The target is a DsrE family protein from Archaea.

Target sequence: MPGALYLLLSGPADAGRALELLRLAESQAGSGDHGVAVLLQGDAVAWLAGGDSDEATGAPLAEAQSTLQVISELGGAVFACSHSLAERGIVPALKVREALAPQRVSQAIARGWQVISG

Starting nanobody, numbered sequentially along its chain: QVQLQESGGGLVQPGGSLRLSCAASGFDLDDNPLYWVRQAPEKGLEWVSTILVKFGKTYYKDSVKGRFTVSRDNAKNTLYLQMNSLKPEDAAQYYCARPKEGYYPGLESLYRGQGTQVTVSS

A model of the two together, with the target as the first chain:
């Protein structure tokens, strides 16, 4: 069964949208029926910031990071766009795989995976 | 080294209950997600439930939600599946399973035990 790539574009300024996409990705990862990957790109890489960053803090950040950890533990892949991280000076506080976002998206399409953005 | 041993299957009437056990060895229950999957004759593997012990999370296929409950006993390194209100469509060989190391590409890539048969007949 082909998997799904969740392309997370919403950062802390739109936390509600970002958290809803992450919850969907977790639910799919928990189902056991197919593979899940999450790619954080653009403003969404701010979800990977440490607690002393100028980026979003508090409950939304804790939920996003906890959800990403759960997705990873369920066998999902978590990627961060390397260009987005560098542009924002973010050093991930979570274990992630750095990737070039266009290449990762193209790979998902070539594998017949669904790409779901938010 | 990694071993999973299912037990507790049997014959029940519709509406009946069974409790399946999965004894794990070679790893701790909180090291990986653990799955219950099932296979009816001439059908493929079907996902039933997932437990992620480390985070206290459980997930169920919609058709069993509210009827099946996964639990564990860490001291015995054993996973359980309590099955209530059993239906004929629940009849299958049941397996507990865990992912192989690394990325999880699907049900066919799981380590699973020999399974235990559940039969539901009126």
């Amino acid at each position: 069964m082909p998997g799904a790539l969740y392309l997370l574009l919403s950062g802390p300024a739109d936390a509600g949208r970002a958290l809803e996409l992450l919850r969907l990705a977790e639910s799919q990862a928990g189902s056991g029926d197919h593979g899940v990957a999450v790619l954080l790109q653009g403003d969404a890489v701010a979800w990977l910031a440490g607690g002393d960053s100028d980026e979003a803090t508090g409950a939304p950040l804790a939920e996003a990071q906890s959800t990403l950890q759960v997705i990873s533990e369920l066998g999902g892949a978590v990627f961060a766009c390397s260009h987005s991280l560098a542009e924002r000076g973010i050093v991930p506080a979570l274990k992630v795989r750095e990737a070039l976002a266009p290449q990762r998206v193209s790979q998902a399409i070539a594998r017949g995976w669904q790409v779901i953005s938010g | 080294q990694v071993q999973l041993q299912e037990s507790g299957g049997g014959l029940v009437q519709p509406g009946g209950s069974l409790r399946l056990s999965c004894a794990a060895s070679g790893f701790d229950l909180d090291d990986n997600p653990l799955y219950w999957v099932r296979q009816a004759p001439e059908k493929g593997l079907e996902w039933v439930s997932t437990i992620l012990v480390k985070f206290g999370k459980t997930y169920y296929k919609d058709s069993v939600k509210g009827r099946f409950t996964v639990s564990r006993d860490n001291a015995k390194n054993t996973l359980y599946l309590q099955m209530n209100s059993l239906k004929p469509e629940d009849a299958a060989q049941y397996y507990c399973a865990r992912p192989k190391e690394g990325y999880y590409p699907g049900l066919e890539s799981l380590y699973r035990g020999q399974g235990t048969q559940v039969t539901v007949s009126s």

Nothing here is measured in an assay: all structures and effects on binding are a model's predictions.

Q: In round 1, binder Y35 grazes target G32 and L74, and binder L107 grazes target G32 and D33. What is the expected effect of Y35R+L107Q on binding?

A: It is expected to have about no effect, so the starting design remains the reference. The pose shifts: R35 hydrogen-bonds to the backbone of target G30 and L74 and rests against G32, while Q107 makes no lasting contact. Binder W47 loses its packing against target G32, so gains and losses may cancel.

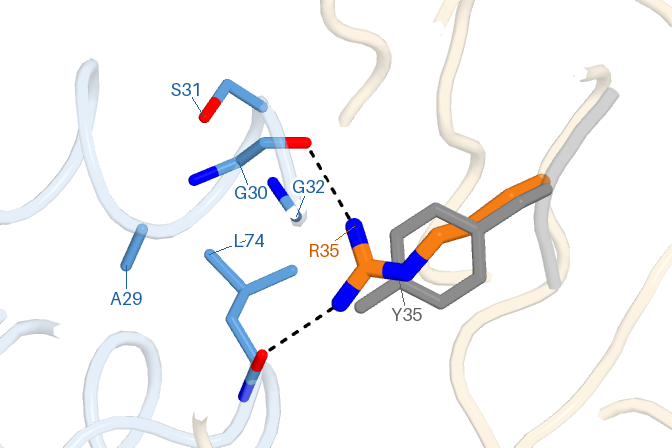
Y35R with target G30, G32 and L74, showing the old side chain in gray, the new in orange and target residues in blue. Each close-up shows one of several predicted models, with close polar atoms joined by dashes; the text counts only contacts that most of the models share.

Q: Round 2 changes binder T58 in CDR2 and P105 in CDR3, neither in steady contact with the target. Would T58I+P105R be a stronger or a weaker candidate?

A: Stronger, the model predicts, and it becomes the reference. Neither new side chain engages the target. Elsewhere, binder Y103 gains packing and a hydrogen bond with target R97, and binder L107 settles against target G32, though binder W47 loses a hydrogen bond. Replacing a rigid proline may let CDR3 rearrange, but the two changes cannot be credited separately.

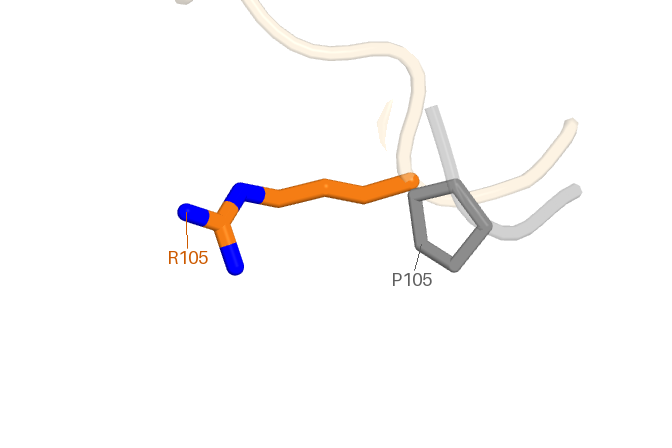
P105R, with no target residue near enough to draw.

Q: Round 3 is L52P+F55V+G102Y. Binder L52 lies against V70, E73 and L74 on a target helix, binder F55 shares V70 and E73, and binder G102 brushes target G75. Is binding tighter, looser or the same?

A: Much looser, by prediction. In a shifted pose, P52 only skims the helix, V55 disengages, and Y102 meets target K95. The salt bridge from binder K57 to target E26 also disappears. The smaller CDR2 side chains probably cover the helix too poorly.

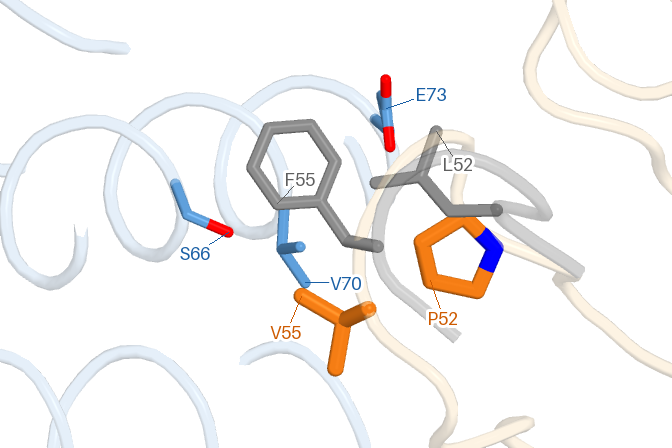
L52P+F55V with target S66, V70 and E73, the old binder overlaid on the new pose.

Q: In round 4, binder Y35 and G102 lightly touch target L74 and G75 respectively, while binder Y103 packs against and hydrogen-bonds to target R97. Would you expect Y35S+G102Y+Y103M to loosen the hold?

A: Yes, the predicted hold loosens greatly. The model finds no reliable binding position, so contacts cannot explain the result or single out a change.

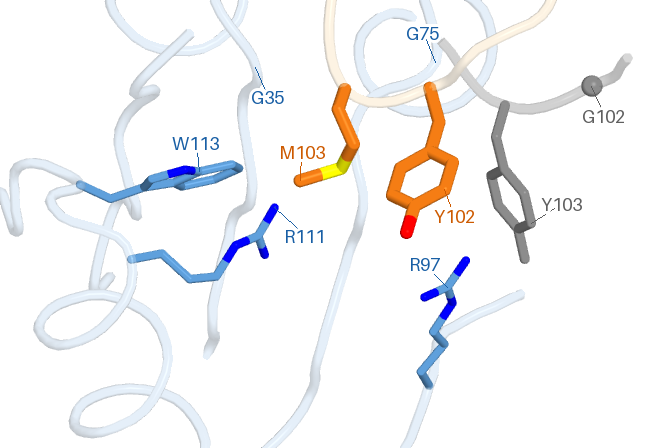
G102Y+Y103M overlaid on the reference pose, with target G75, R97, R111 and W113.

Q: Round 5 again changes binder Y103, the partner of target R97, along with binder D30, which has no steady target contact. What is the expected effect of D30N+Y103T?

A: It is expected to enhance binding, and both changes join the reference. N30 stays out of contact, and T103 gives up target R97 for a light touch on G75. Some packing elsewhere is lost too, so the contacts do not explain the gain.

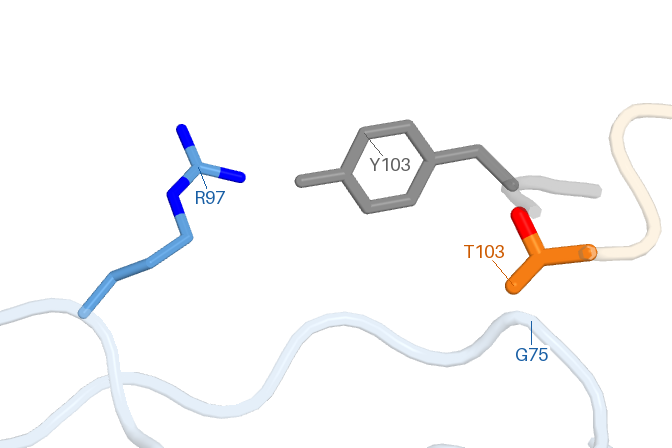
Y103T with target G75 and R97.

Q: In round 6, binder Y104 rests on target G32 and hydrogen-bonds to its backbone, while binder E108 has no lasting partner on the target. Is Y104S+E108D a stronger or a weaker candidate?

A: Weaker, according to the model. Neither new residue holds the target. Binder K61 loses a salt bridge to target D33, although binder K54 gains one to target E73. Serine is probably too short to reach the loop that tyrosine touches, but E108D may contribute.

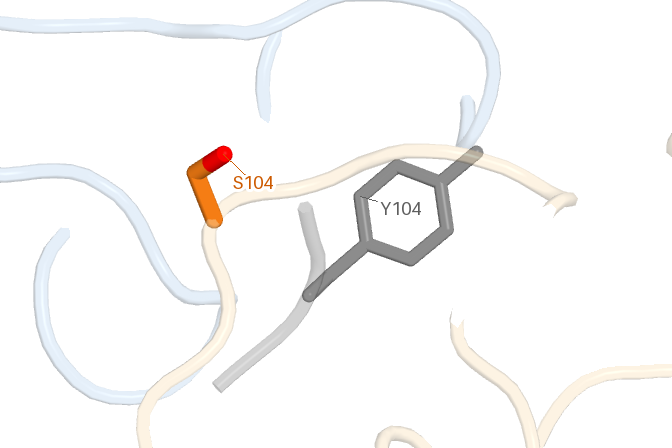
Y104S, the old binder overlaid on the new pose, with no target residue near enough to draw.

Q: Round 7 is Y59R+Y104W. Binder Y59 hydrogen-bonds to target E26 and packs against E26, G30 and L74, and binder Y104 holds target G32. What is your verdict: tighter, looser or the same?

A: Far looser in the prediction, with no dependable pose. Arginine could in principle pair with target E26, and tryptophan keeps an aromatic ring, but neither reproduces tyrosine's shape and hydroxyl. Either mismatch could be responsible.

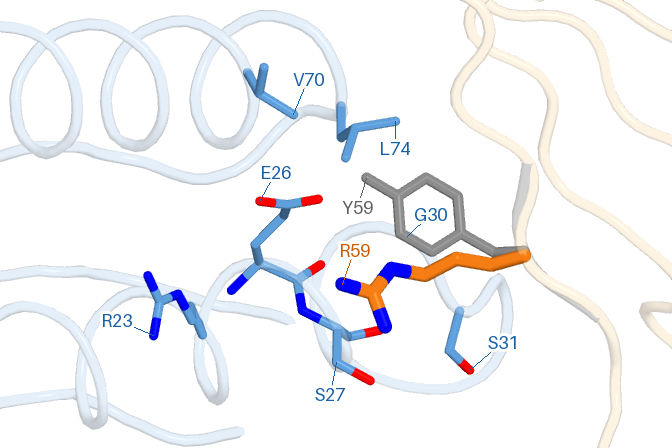
Y59R overlaid on the reference pose, with target R23, E26, G30 and L74.

Q: In round 8, binder Y59 spans target E26, G30 and L74, while binder L107 just reaches target G32. Would Y59M+L107Q loosen the hold?

A: Yes, the modelled hold loosens sharply, and the binder cannot be placed with confidence. L107Q is tolerated in round 1, albeit in another setting, so suspicion falls on Y59M. Methionine is hydrophobic but offers neither a flat ring nor a hydroxyl.

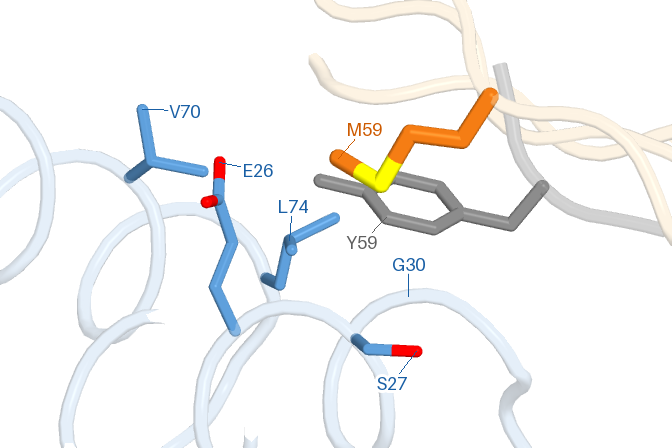
Y59M with target E26, G30 and L74.

Q: In round 9, binder T50 hydrogen-bonds to the backbone of target G30, and binder L52 sits against target V70, E73 and L74. How is T50H+L52Y expected to affect binding?

A: It is expected to diminish binding greatly. No trustworthy pose emerges. Two larger rings may crowd a place where CDR2 approaches the target closely.

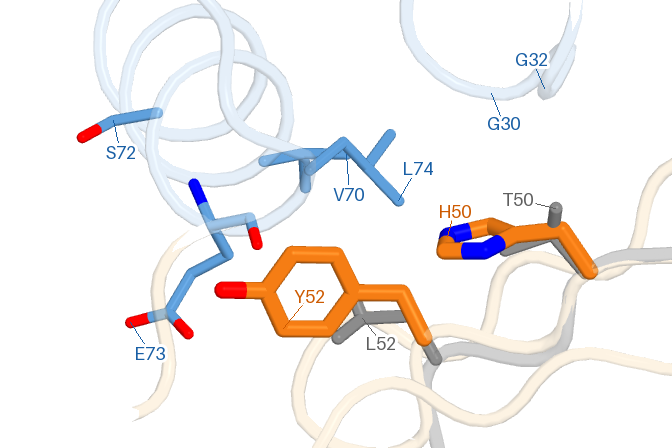
T50H+L52Y overlaid on the reference pose, with target G30, V70, E73 and L74.

Q: Round 10 changes binder Y59 and Y104, which supply packing and hydrogen bonds at target E26 and G32 respectively. Would Y59Q+Y104S make a stronger or a weaker candidate?

A: Much weaker, the model suggests, and its placement is uncertain. Both replacements can form hydrogen bonds, but polarity alone seems a poor substitute for the reach and surface of two tyrosines.

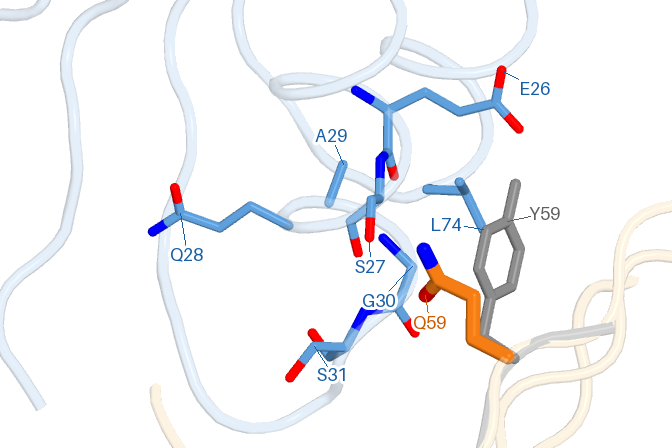
Y59Q overlaid on the reference pose, with target E26, G30 and L74.

Q: In round 11, binder L52 covers target V70, E73 and L74, and binder Y104 bonds to the backbone of target G32. Does L52K+Y104A bind more tightly, more loosely or the same?

A: It is predicted to bind far more loosely, without a settled pose. Lysine might seem suited to target E73, but it would also bring charge beside two hydrophobic side chains. Alanine probably adds to the cost by removing both ring and hydroxyl.

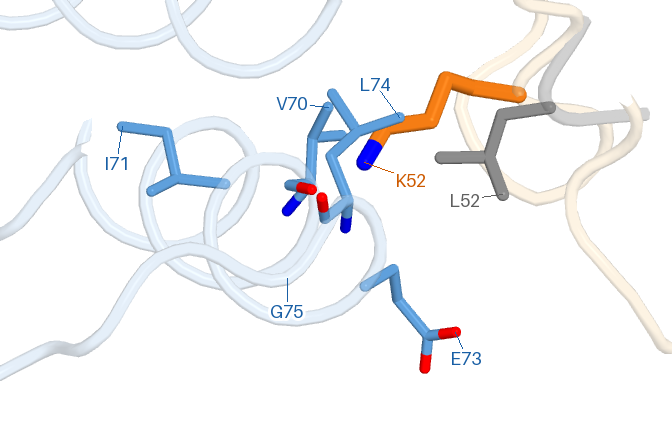
L52K overlaid on the reference pose, with target V70, E73 and L74.

Q: Round 12 is L52Y+Y59F. Binder L52 contacts target V70, E73 and L74, and binder Y59 lies across target E26, G30 and L74, hydrogen-bonding to E26. Would you expect the hold to loosen?

A: Yes, it is predicted to loosen. Y52 hydrogen-bonds to target E73 and packs against E73 and L74, but no longer V70. F59 keeps the ring's contacts and adds target S27, yet loses the hydrogen bond. Either loss may matter, and the retained ring may explain why the setback is milder than in the other Y59 variants.

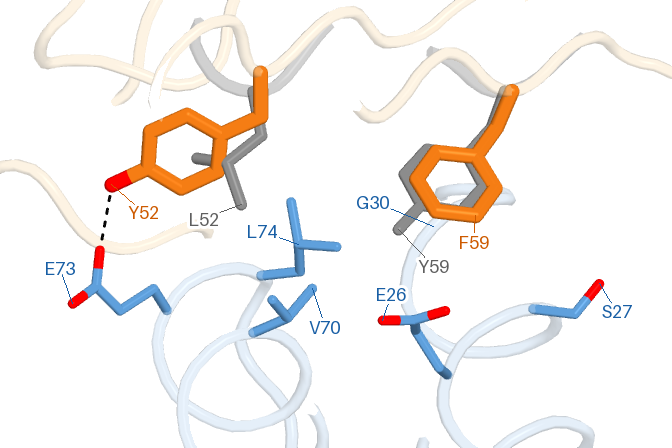
L52Y+Y59F with target E26, S27, G30, V70, E73 and L74.

Q: In round 13, binder P33 in CDR1 skims target E73 and L74, while binder F55 leans on target Q69, V70 and E73. What effect is expected from P33F+F55M?

A: Binding is expected to diminish greatly. F33 packs against target E73 and L74, while M55 keeps V70 and E73 but loses Q69. Binder K61 also loses its salt bridge to target D33. The helix may prefer a ring at binder position 55, though these modest differences hardly explain so large a drop.

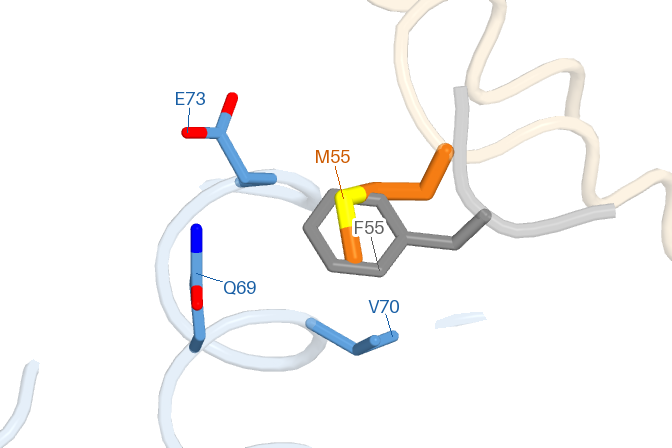
F55M with target Q69, V70 and E73.

Q: Round 14 alters binder L52, which meets target V70, E73 and L74, and binder Y104, which holds target G32. Would L52D+Y104L be a stronger or a weaker candidate?

A: Far weaker, as computed, and no pose is convincing. Aspartate would put a negative charge near target E73, and leucine's side chain cannot hydrogen-bond to target G32. Both plausibly hurt.

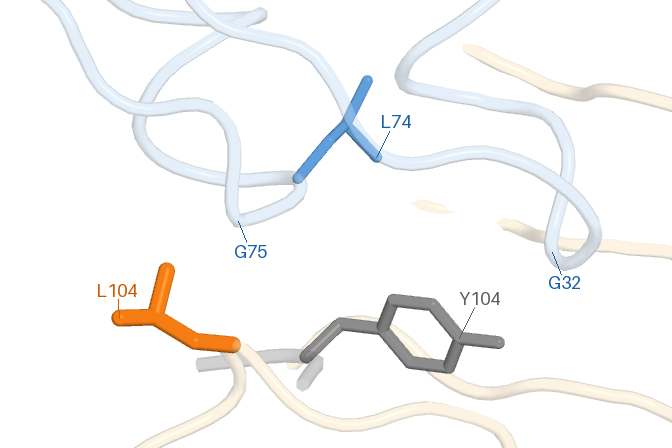
Y104L overlaid on the reference pose, with target G32, L74 and G75.

Q: Round 15 is L52D+L107I. Binder L52 rests on target V70, E73 and L74, and binder L107 grazes target G32. Is the verdict tighter, looser or the same?

A: Predicted binding is much looser. The pose moves, and D52 only brushes target E73 and L74, while I107 grazes target G32 as leucine does. With Y104 retained and L107I so conservative, the likeliest cause is the acid replacing hydrophobic packing at position 52.

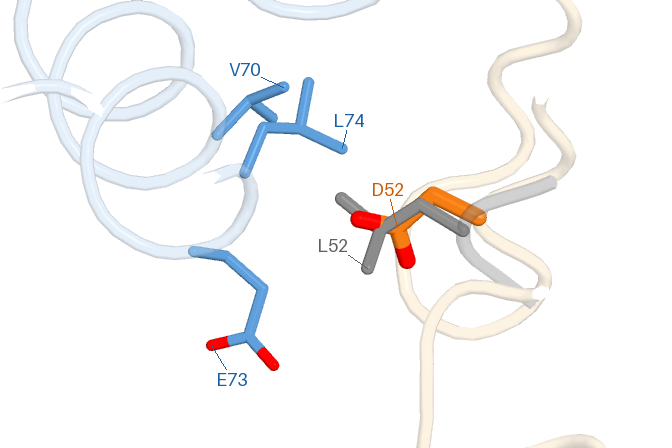
L52D with target V70, E73 and L74.

Q: In round 16, binder Y35 makes marginal contact with target L74, and binder F55 covers target Q69, V70 and E73. Would Y35G+F55N loosen the hold?

A: Yes, severely in the model, which offers no reliable arrangement. Small, polar asparagine probably cannot cover the helix as phenylalanine does, and glycine at position 35 may weaken the nanobody's own packing.

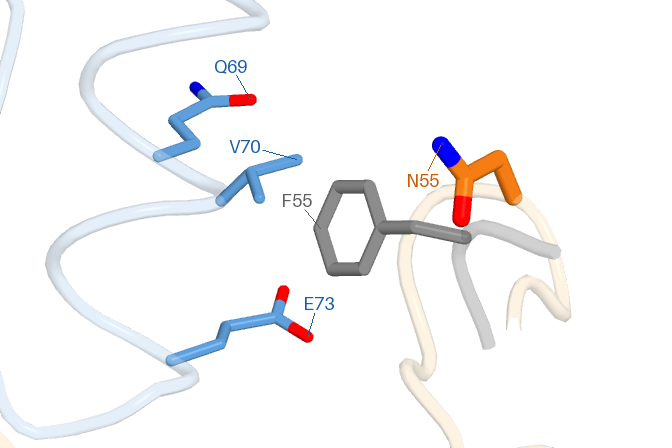
F55N with target Q69, V70 and E73.

Q: In round 17, binder E101 and G102 have no steady target contact, and binder T103 lightly touches target G75. What is the expected effect of E101G+G102N+T103Y?

A: It is expected to enhance binding, and this variant becomes the reference. G101 makes no lasting contact, N102 brushes target S72 and G75, and the restored Y103 now packs against target A77 instead of R97. Binder P33 and K57 gain packing on target L74 and V70 respectively, and binder K54 forms a salt bridge with target E73. Since Y103 is removed in the improvement of round 5, its value may depend on its neighbors, and no single change can take the credit.

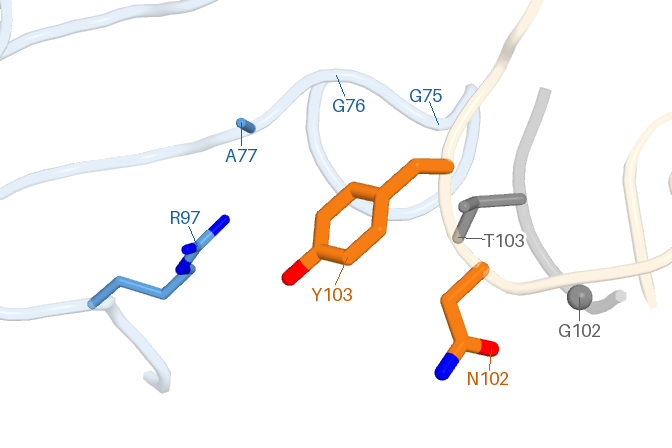
G102N+T103Y with target G75, G76, A77 and R97, the old binder overlaid on the new pose.

Q: In round 18, binder T50 hydrogen-bonds to the backbone of target G30, and binder Y103 lies against target A77. Is T50I+Y103N a stronger or a weaker candidate?

A: Much weaker by prediction, with no credible pose, so the reference stands. Isoleucine lacks threonine's hydroxyl and asparagine lacks tyrosine's broad ring, and either loss could unseat the binder.

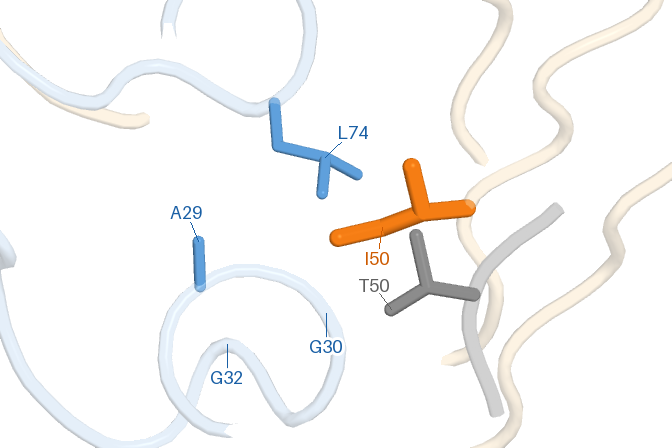
T50I with target A29, G30, G32 and L74.

The best design overall is that of round 17, which is predicted to bind far better than the start. It carries D30N+T58I+E101G+G102N+P105R, with position 103 back at tyrosine.

Final sequence: QVQLQESGGGLVQPGGSLRLSCAASGFDLNDNPLYWVRQAPEKGLEWVSTILVKFGKIYYKDSVKGRFTVSRDNAKNTLYLQMNSLKPEDAAQYYCARPKGNYYRGLESLYRGQGTQVTVSS

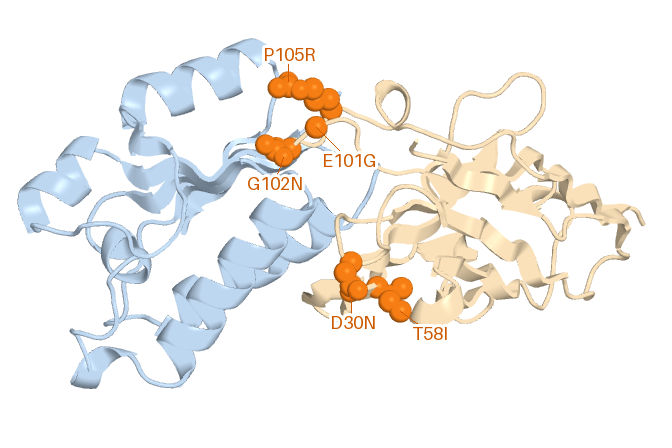
The whole final complex, with the target in pale blue, the binder in pale orange and side chains that differ from the start as orange spheres.

The predictions favor a binder whose CDR2 covers the helical patch at target V70, E73 and L74, with leucine at binder position 52 and phenylalanine at 55, supported by P33. Around this patch, binder K54 and K57 pair with the target's acidic E73 and E26, binder Y59 offers both ring and hydroxyl to target E26, and the small binder T50 bonds to the backbone of target G30. The target loop around G32 is held by binder W47, L107 and Y104, the last supplying another hydrogen bond to backbone. Binder Y103 extends the interface to target A77.

The favored variants keep this core and vary its surroundings, chiefly in CDR3. Because the changes come in groups, lessons about single positions are inferences. With that caution, the predictions argue against charge, proline or a bulky ring at binder position 52, against losing the ring at 55, and against replacing T50 or the tyrosines at 59 and 104.